# Design review: a helical minibinder against a Bacillota glyoxalase-family protein

The site on this target, a glyoxalase/fosfomycin resistance/dioxygenase domain-containing protein from Bacillota, posed a problem of mixed chemistry. Methionine, isoleucine, proline and tyrosine lay among acidic side chains, so a binder had to cover nonpolar surface while leaving nearby charges either paired or in water. All structures and binding effects described here are computed estimates that only experiments could confirm.

Target sequence: MLNPQLYLNGDCCKAIELYQKAFNATTDSIMYDPDKEPQKFVIHAEMHILGQRVMFSDYGGNKEHSSDSILELVATFDNETVLREAYQIMKDESTTITPIGPVFFSPCMVQFVDKFGVRWCFMV

Starting binder, 90 residues: SLSIPEKERMVEGAVAEILEKQGQDSVKDHFGEVYKRGMNAVQNGSEEAKRKGRELLRALAKHYRAFNKVAKVDDEEVNSRIEEILKYVN

In silico complex, binder last:
């Protein structure tokens, strides 16, 4: 089993909120550092996104976001409607790599880097 | 800013929520992952990784104490891990 671990350097709470809305995802746990007030600084969090466990920590990462990331999370959706709804939520402050639309292997695909620097490919 | 009792209640609330949703074994698994990362950082990391690892482990120790309190247990593994953490974060 292989699980993504995202190090978001203070942005975990915002990312978890975004992904919960975009994917209708469940948050399994969030552990905060009580000594990082007033900020909600996450020492560890877990959620399930489209059935995949994804882990989070603010104890790592950096401020630089690159569209040339070697890692891409591929999210496969059941249908175009759900994909477009998720992308509508995710696209704010994102950087587009491939605009949303049909490609030869999928009726709907989009590639982008979200506002936290995470690179995604959504496809049906 | 939060008082010490307010910070303790925040941690206890977080632990209670995970316990309610997932049970004791799952909570120990999540805390165990944090423990492994923190201990590796303080034992093997750069000076910056060690500094962050100590902060992480201090927060984890508070969660472990909250686990025993909320679950109303005196868990031997949890107690052993708290003691091990204290060797690095004093």
């Amino acid at each position: 089993m292989l699980n993504p671990q995202l190090y978001l350097n203070g942005d975990c709470c915002k990312a978890i909120e975004l992904y919960q809305k975009a994917f209708n995802a469940t948050t399994d746990s969030i552990m905060y550092d009580p000594d990082k007030e007033p900020q909600k600084f996450v020492i560890h969090a877990e959620m399930h996104i489209l059935g995949q466990r994804v882990m989070f920590s603010d104890y790592g990462g950096n401020k630089e976001h690159s569209s040339d990331s070697i890692l891409e999370l591929v999210a496969t959706f059941d249908n175009e409607t759900v994909l477009r709804e998720a992308y509508q939520i995710m696209k704010d402050e994102s950087t587009t790599i491939t605009p949303i639309g049909p490609v030869f292997f999928s009726p709907c695909m989009v590639q982008f880097v979200d506002k936290f620097g995470v690179r995604w490919c959504f496809m049906v | 800013s939060l008082s010490i009792p307010e910070k303790e209640r925040m941690v206890e609330g977080a632990v209670a929520e995970i316990l309610e949703k997932q049970g004791q074994d799952s909570v120990k698994d999540h805390f165990g992952e944090v423990y492994k990362r923190g201990m590796n950082a303080v034992q093997n990391g750069s000076e910056e990784a060690k500094r962050k690892g100590r902060e992480l482990l201090r927060a984890l120790a508070k969660h472990y104490r909250a686990f025993n309190k909320v679950a109303k247990v005196d868990d031997e593994e949890v107690n052993s891990r708290i003691e091990e953490i204290l060797k690095y974060v004093n």

The binder met the site with three helices. Helix 1 ran from target P34 and D35 to D28 and S29, helix 2 lay over target M31, H44 and E46, and helix 3 reached target I43, Y59 and the stretch from M31 to K36. Each candidate was made from the best design so far and compared with it.

## The S29 strand and the P34 patch

Q22Y, in helix 1, left predicted binding about where it was. Tyrosine kept glutamine's hydrogen bond to the backbone of target D28 and also rested against that residue, but binder I18 lost contact with target S29. The two effects may have cancelled, and Q22 stayed.

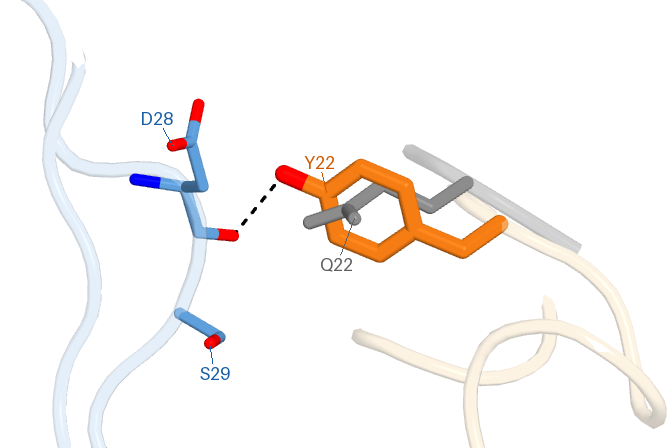
Q22Y beside target D28 and S29, with the old side chain in gray, the new one in orange and target residues in blue. Here and below, any dashes link polar atoms that lie close in one sampled model; the discussion ignores those that don't recur across predictions.

Candidate M10E, also in helix 1, showed a large loss in predicted affinity and was dropped. Methionine had lain against target P34, and with glutamate the binder could not be placed reliably. A carboxylate probably made a poor cover for a proline ring flanked by acids.

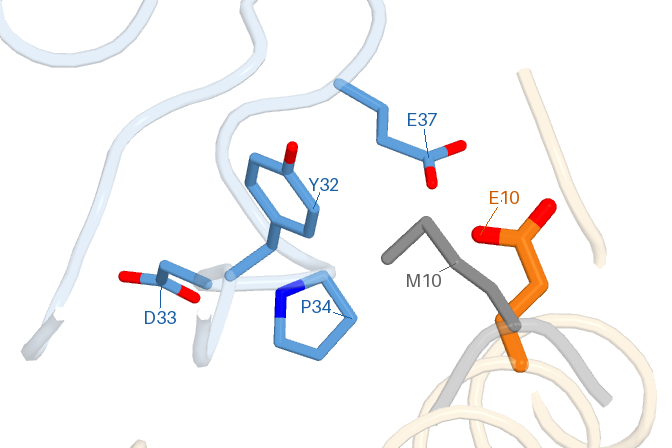
M10E with target Y32, D33, P34 and E37.

After S26Y, in helix 2, the binder was predicted to hold the target more tightly. Serine had made no steady contact, whereas tyrosine lay against target S29 and hydrogen-bonded to both S29 and E46. The ring apparently spanned a gap that serine was too short to cross. S26Y was carried forward.

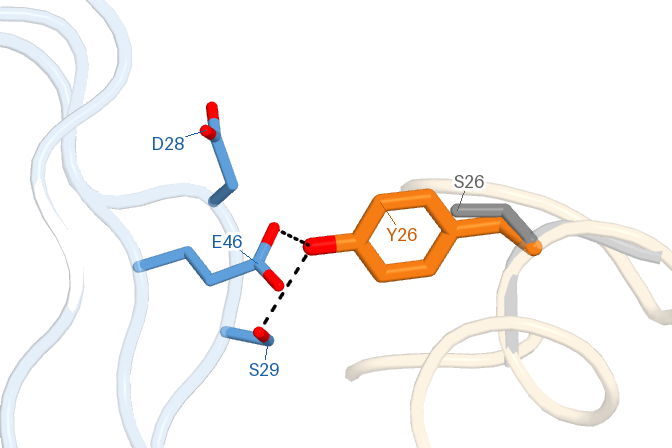
S26Y with target D28, S29 and E46.

K7T, placed in the best design so far, shifted computed binding very unfavorably. This helix 1 lysine had leaned on target P34 and formed a salt bridge with D35, and the candidate had no dependable binding arrangement. Short, neutral threonine could presumably fill neither role, and K7 was retained.

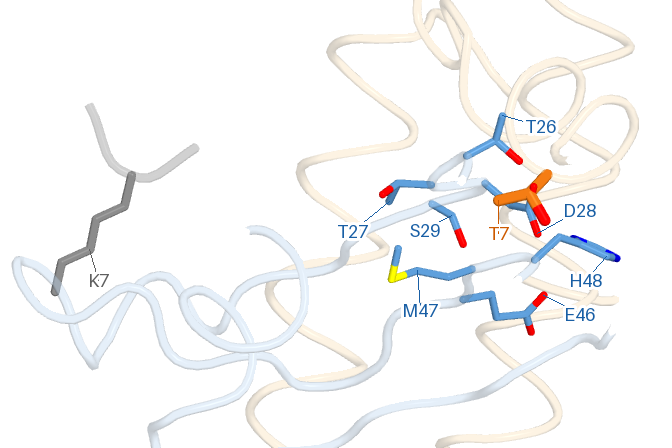
The K7T candidate laid onto the earlier design's pose, with target T26 to S29 and E46 to H48.

Pairing I18Y in helix 1 with A59S in helix 3 brought a large loss in predicted affinity. Isoleucine had touched target S29, and alanine had sat against target D33 and I43. The new complex was too uncertain to show whether added bulk, added polarity or both were responsible. Neither swap was kept.

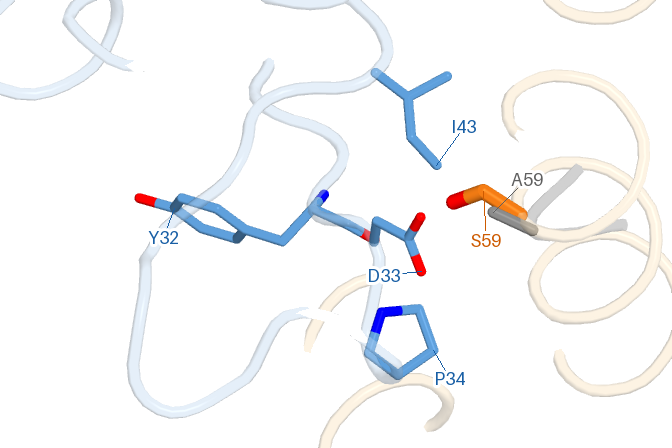
A59S, with the candidate laid onto the earlier design's pose, near target Y32, D33, P34 and I43.

## The surface around E46 and I43

After Y26R and E33Q, both in helix 2, the modelled hold on the target was looser, and the pair was set aside. Arginine exchanged tyrosine's contacts for a salt bridge with target E46, but came close to the positive target R53. Glutamine removed binder E33's like-charge approach to target E46 along with its salt bridge to R53, and only grazed target H44 and M55. Binder M10 also lost contact with target E37. With opposite target charges so close together, attraction to one seemed to bring repulsion from the other.

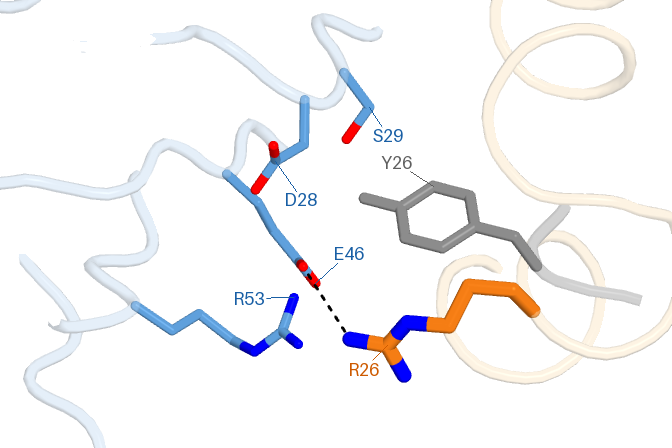
Y26R with target D28, S29, E46 and R53.

L56T, in helix 3, moved predicted binding in an unfavorable direction. Leucine had rested on target Y59, while threonine only brushed target I43 and Y59. Binder E55 gained a hydrogen bond to that tyrosine but also drew near the acidic target D33. The smaller, more polar side chain probably covered the ring too poorly, and leucine stayed.

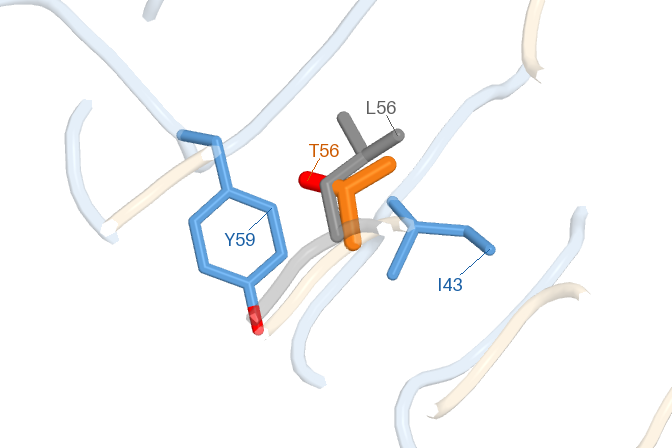
L56T with target I43 and Y59.

The candidate combining Y26L and A59Y showed a steep fall in computed affinity and was discarded. No trustworthy complex emerged. Leucine could not supply the hydrogen bonds that binder Y26 had made to target S29 and E46, and the new tyrosine may have crowded target D33 and I43. Their effects could not be separated.

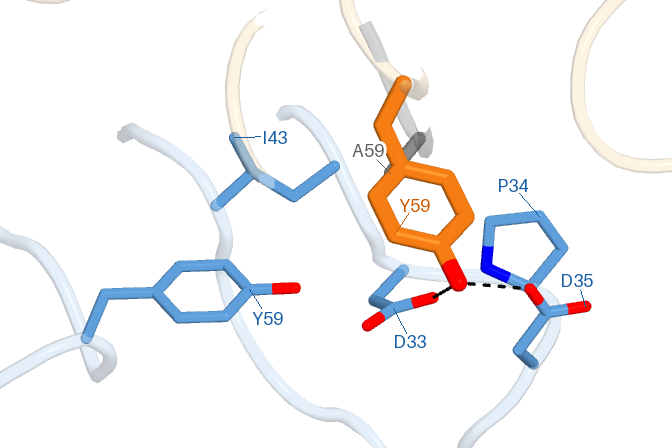
A59Y with target D33, P34, D35, I43 and Y59.

## The charged stretch from D33 to K36

With K62Y, in helix 3, the binder was expected to grip the target more tightly. Lysine's salt bridge with target D35 gave way to a ring lying against target P34, while binder H63 lost its hydrogen bond to the backbone of target Y32. Aromatic rings pair well with proline, which may have outweighed both polar losses. K62Y joined S26Y in the best design so far.

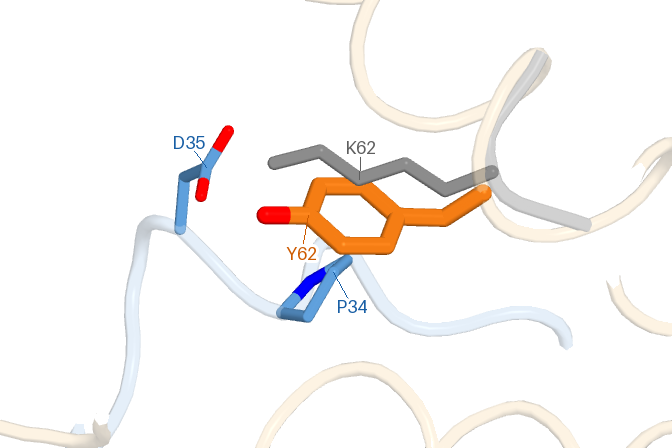
K62Y with target P34 and D35.

R58N, a helical turn away, left modelled binding essentially unchanged. Arginine had only skimmed target D35, and asparagine formed a hydrogen bond to it. That bond may have been worth little more than the bonds to water it replaced. R58 was retained.

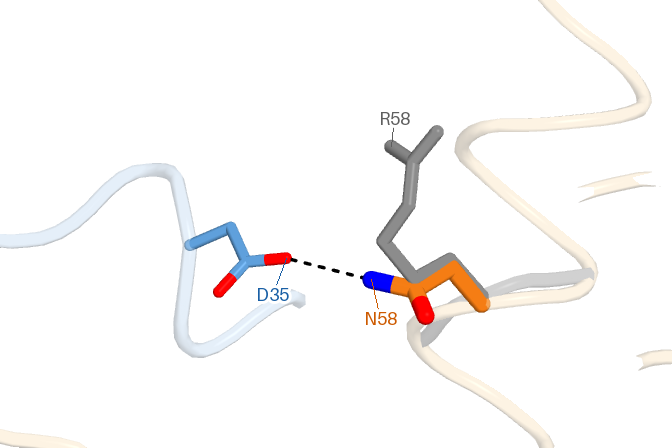
R58N with target D35.

Candidate E55I, also in helix 3, gave a large loss in predicted affinity and was not kept. Isoleucine still touched target Y59 but gave up the salt bridge with target K36, and binder K52 and L56 both came away from that tyrosine. A new salt bridge between binder R58 and target D35 did not compensate. Glutamate's charge pairing may have held this part of the helix in place.

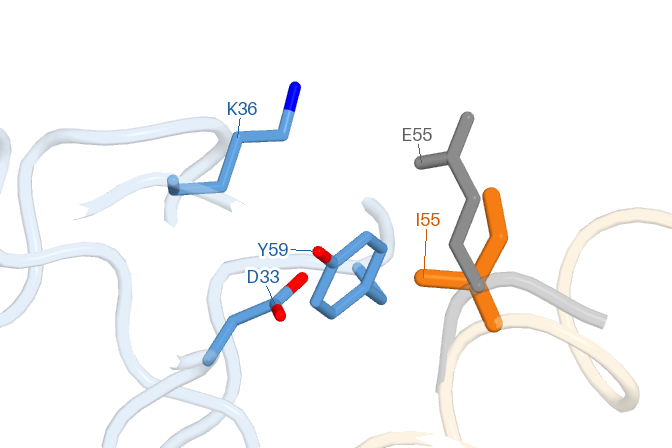
E55I with target D33, K36 and Y59.

After Y62R, the binder was predicted to hold on far more loosely, so tyrosine stayed. The swap removed the ring that had covered target P34, and the binder's placement became uncertain. Positive charge alone was an unlikely cause, since lysine had supported a defined complex here. The contacts did not explain why arginine was so disruptive.

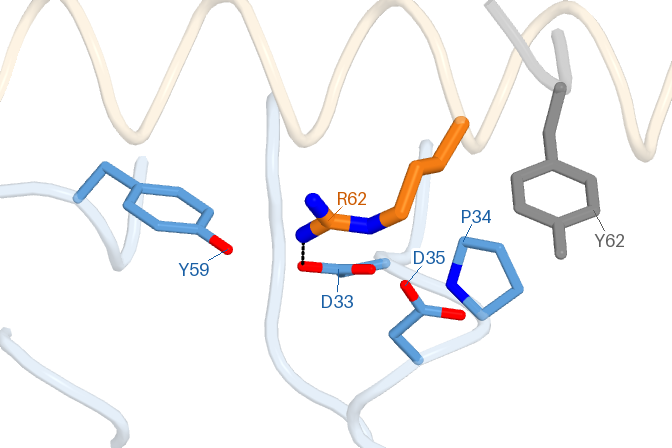
Y62R with target D33, P34, D35 and Y59.

## The nonpolar surface at M31, I43 and Y59

H30L in helix 2 and L56I in helix 3 together shifted predicted binding favorably. Histidine had touched and hydrogen-bonded to target E46, whereas leucine spread across target M31, H44 and E46. Isoleucine preserved the contact with target Y59. Elsewhere, binder M10 reached target Y32, and binder E55 moved near the like charge of target D33. Broader nonpolar coverage at position 30 was a plausible cause, though neither swap was tested alone. Both were carried forward.

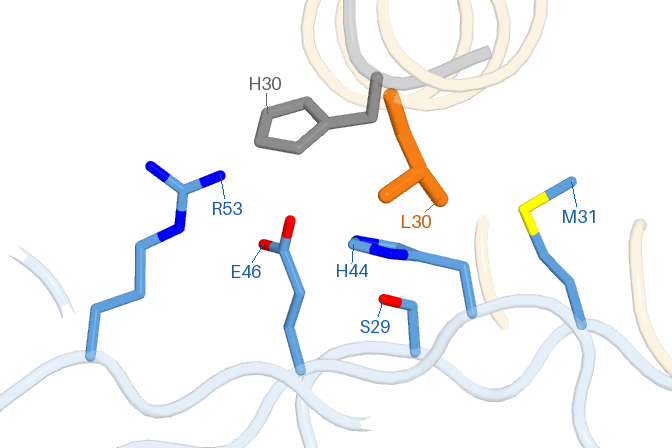
H30L with target S29, M31, H44, E46 and R53.

The helix 3 pair R58K and L60Y produced a large drop in computed affinity and was rejected. Both positions had been at the fringe of contact; now lysine formed a salt bridge with target D35, and tyrosine pressed on target M31 and I43. However, binder M10, V34 and K52 lost their respective contacts with target Y32, M31 and Y59. The larger ring may have wedged the surfaces apart, although a contribution from lysine could not be excluded.

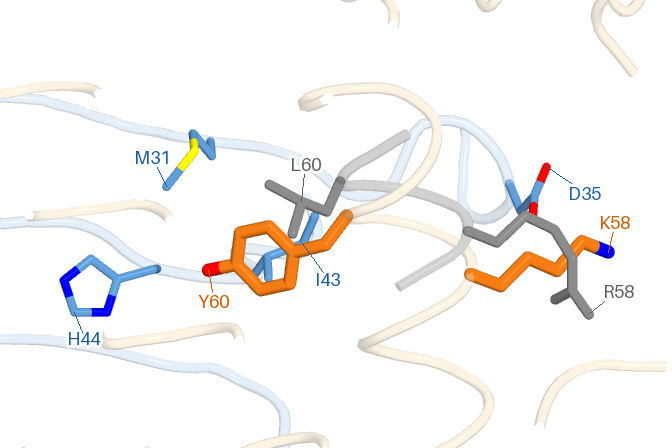
L60Y and R58K with target M31, D35, I43 and H44.

After A59F, the predicted grip was far weaker, and alanine was kept. Its methyl group had fitted against target D33 and I43, while phenylalanine left the binder without a credible placement. There was probably no room for a ring where helix 3 ran so close to the target.

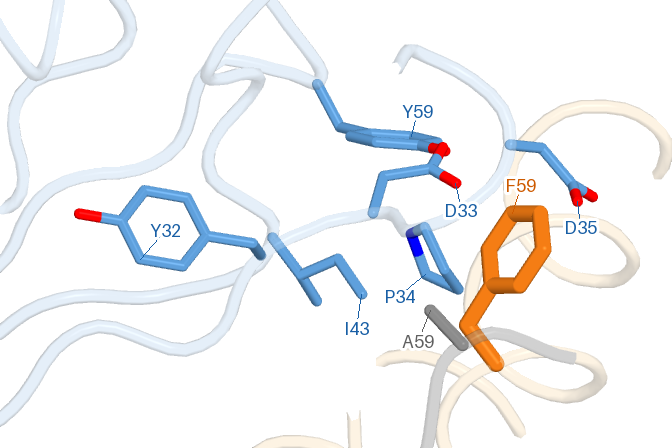
A59F with target Y32 to D35, I43 and Y59.

## The strand from T27 to M31

Q22Y, placed this time in the updated design, shifted computed binding unfavorably and was dropped. Tyrosine again kept the backbone hydrogen bond and added contact with target D28. Binder Y62 and H63 gained hydrogen bonds to target D35 and the Y32 backbone, but binder K21 and Y26 lost theirs to the target T27 backbone and S29, and binder M10 left target Y32. A previously neutral swap thus appeared to disturb contacts that the design had since come to use.

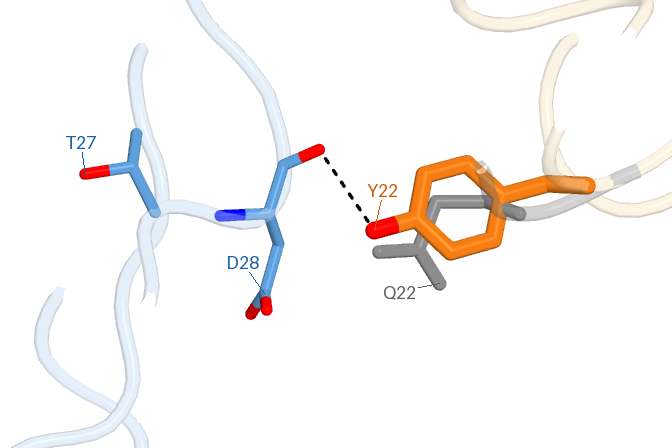
Q22Y with target T27 and D28.

The candidate with I18L and L30M showed a loss in predicted affinity, and neither swap was adopted. Leucine at position 18 touched target S29 as isoleucine had, while methionine kept target M31 and H44 but lost E46. Binder R37 gained a hydrogen bond to target H44, and binder M10 lost target Y32. Both swaps preserved nonpolar character, suggesting that shape mattered at one or both positions.

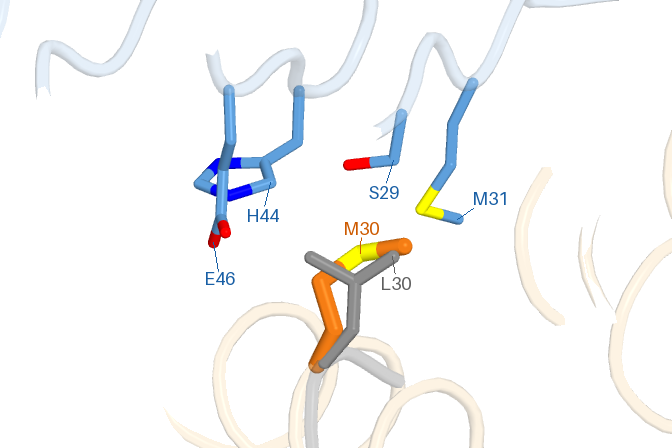
L30M with target S29, M31, H44 and E46.

After K21R, in helix 1, the binder was expected to hold on about as tightly as before. Arginine repeated lysine's hydrogen bond to the backbone of target T27, so either long, basic side chain seemed adequate. K21 stayed.

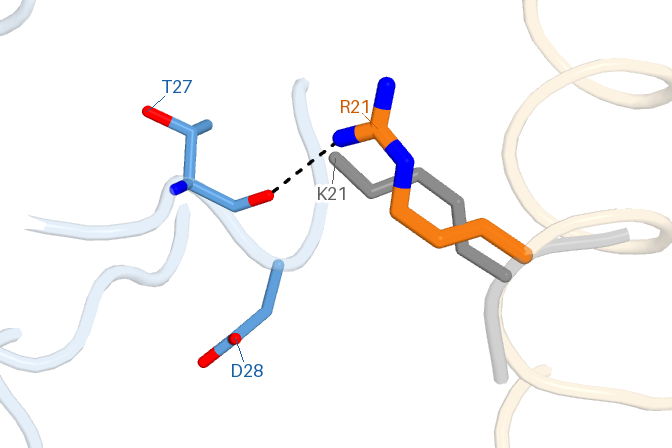
K21R with target T27 and D28.

## The whole interface

The best design overall carried S26Y, H30L, L56I and K62Y. Its predicted binding was far better than that of the starting binder, and its interface was modelled with confidence.

Final sequence: SLSIPEKERMVEGAVAEILEKQGQDYVKDLFGEVYKRGMNAVQNGSEEAKRKGREILRALAYHYRAFNKVAKVDDEEVNSRIEEILKYVN

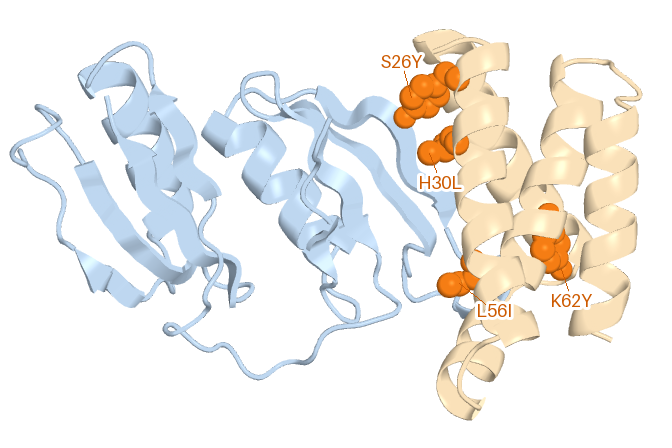
The final complex, with the target in pale blue, the binder in pale orange and side chains that differ from the start as orange spheres.

The predictions favored nonpolar cover around target P34, supplied by binder M10, V11 and an aromatic Y62, with K7 also reaching target D35. Over the strands, they favored a tyrosine at binder position 26 that could hydrogen-bond to target S29 and E46. They also preferred the branched nonpolar pair of binder L30 and I56, the former over target M31, H44 and E46 and the latter against target Y59. Helix 3 fared best with an acid at position 55 facing target K36 and a small alanine at 59, while binder K21 and Q22 offered polar partners to the target backbone.

The predictions argued against an acid at binder position 10, threonine at 7 or 56, isoleucine at 55, arginine at 62, and bulky rings at 59 and possibly 60. Tyrosine at 22 was neutral at best. New salt bridges did not by themselves signal better predicted binding, and added local contact was often offset by contacts lost elsewhere on the interface.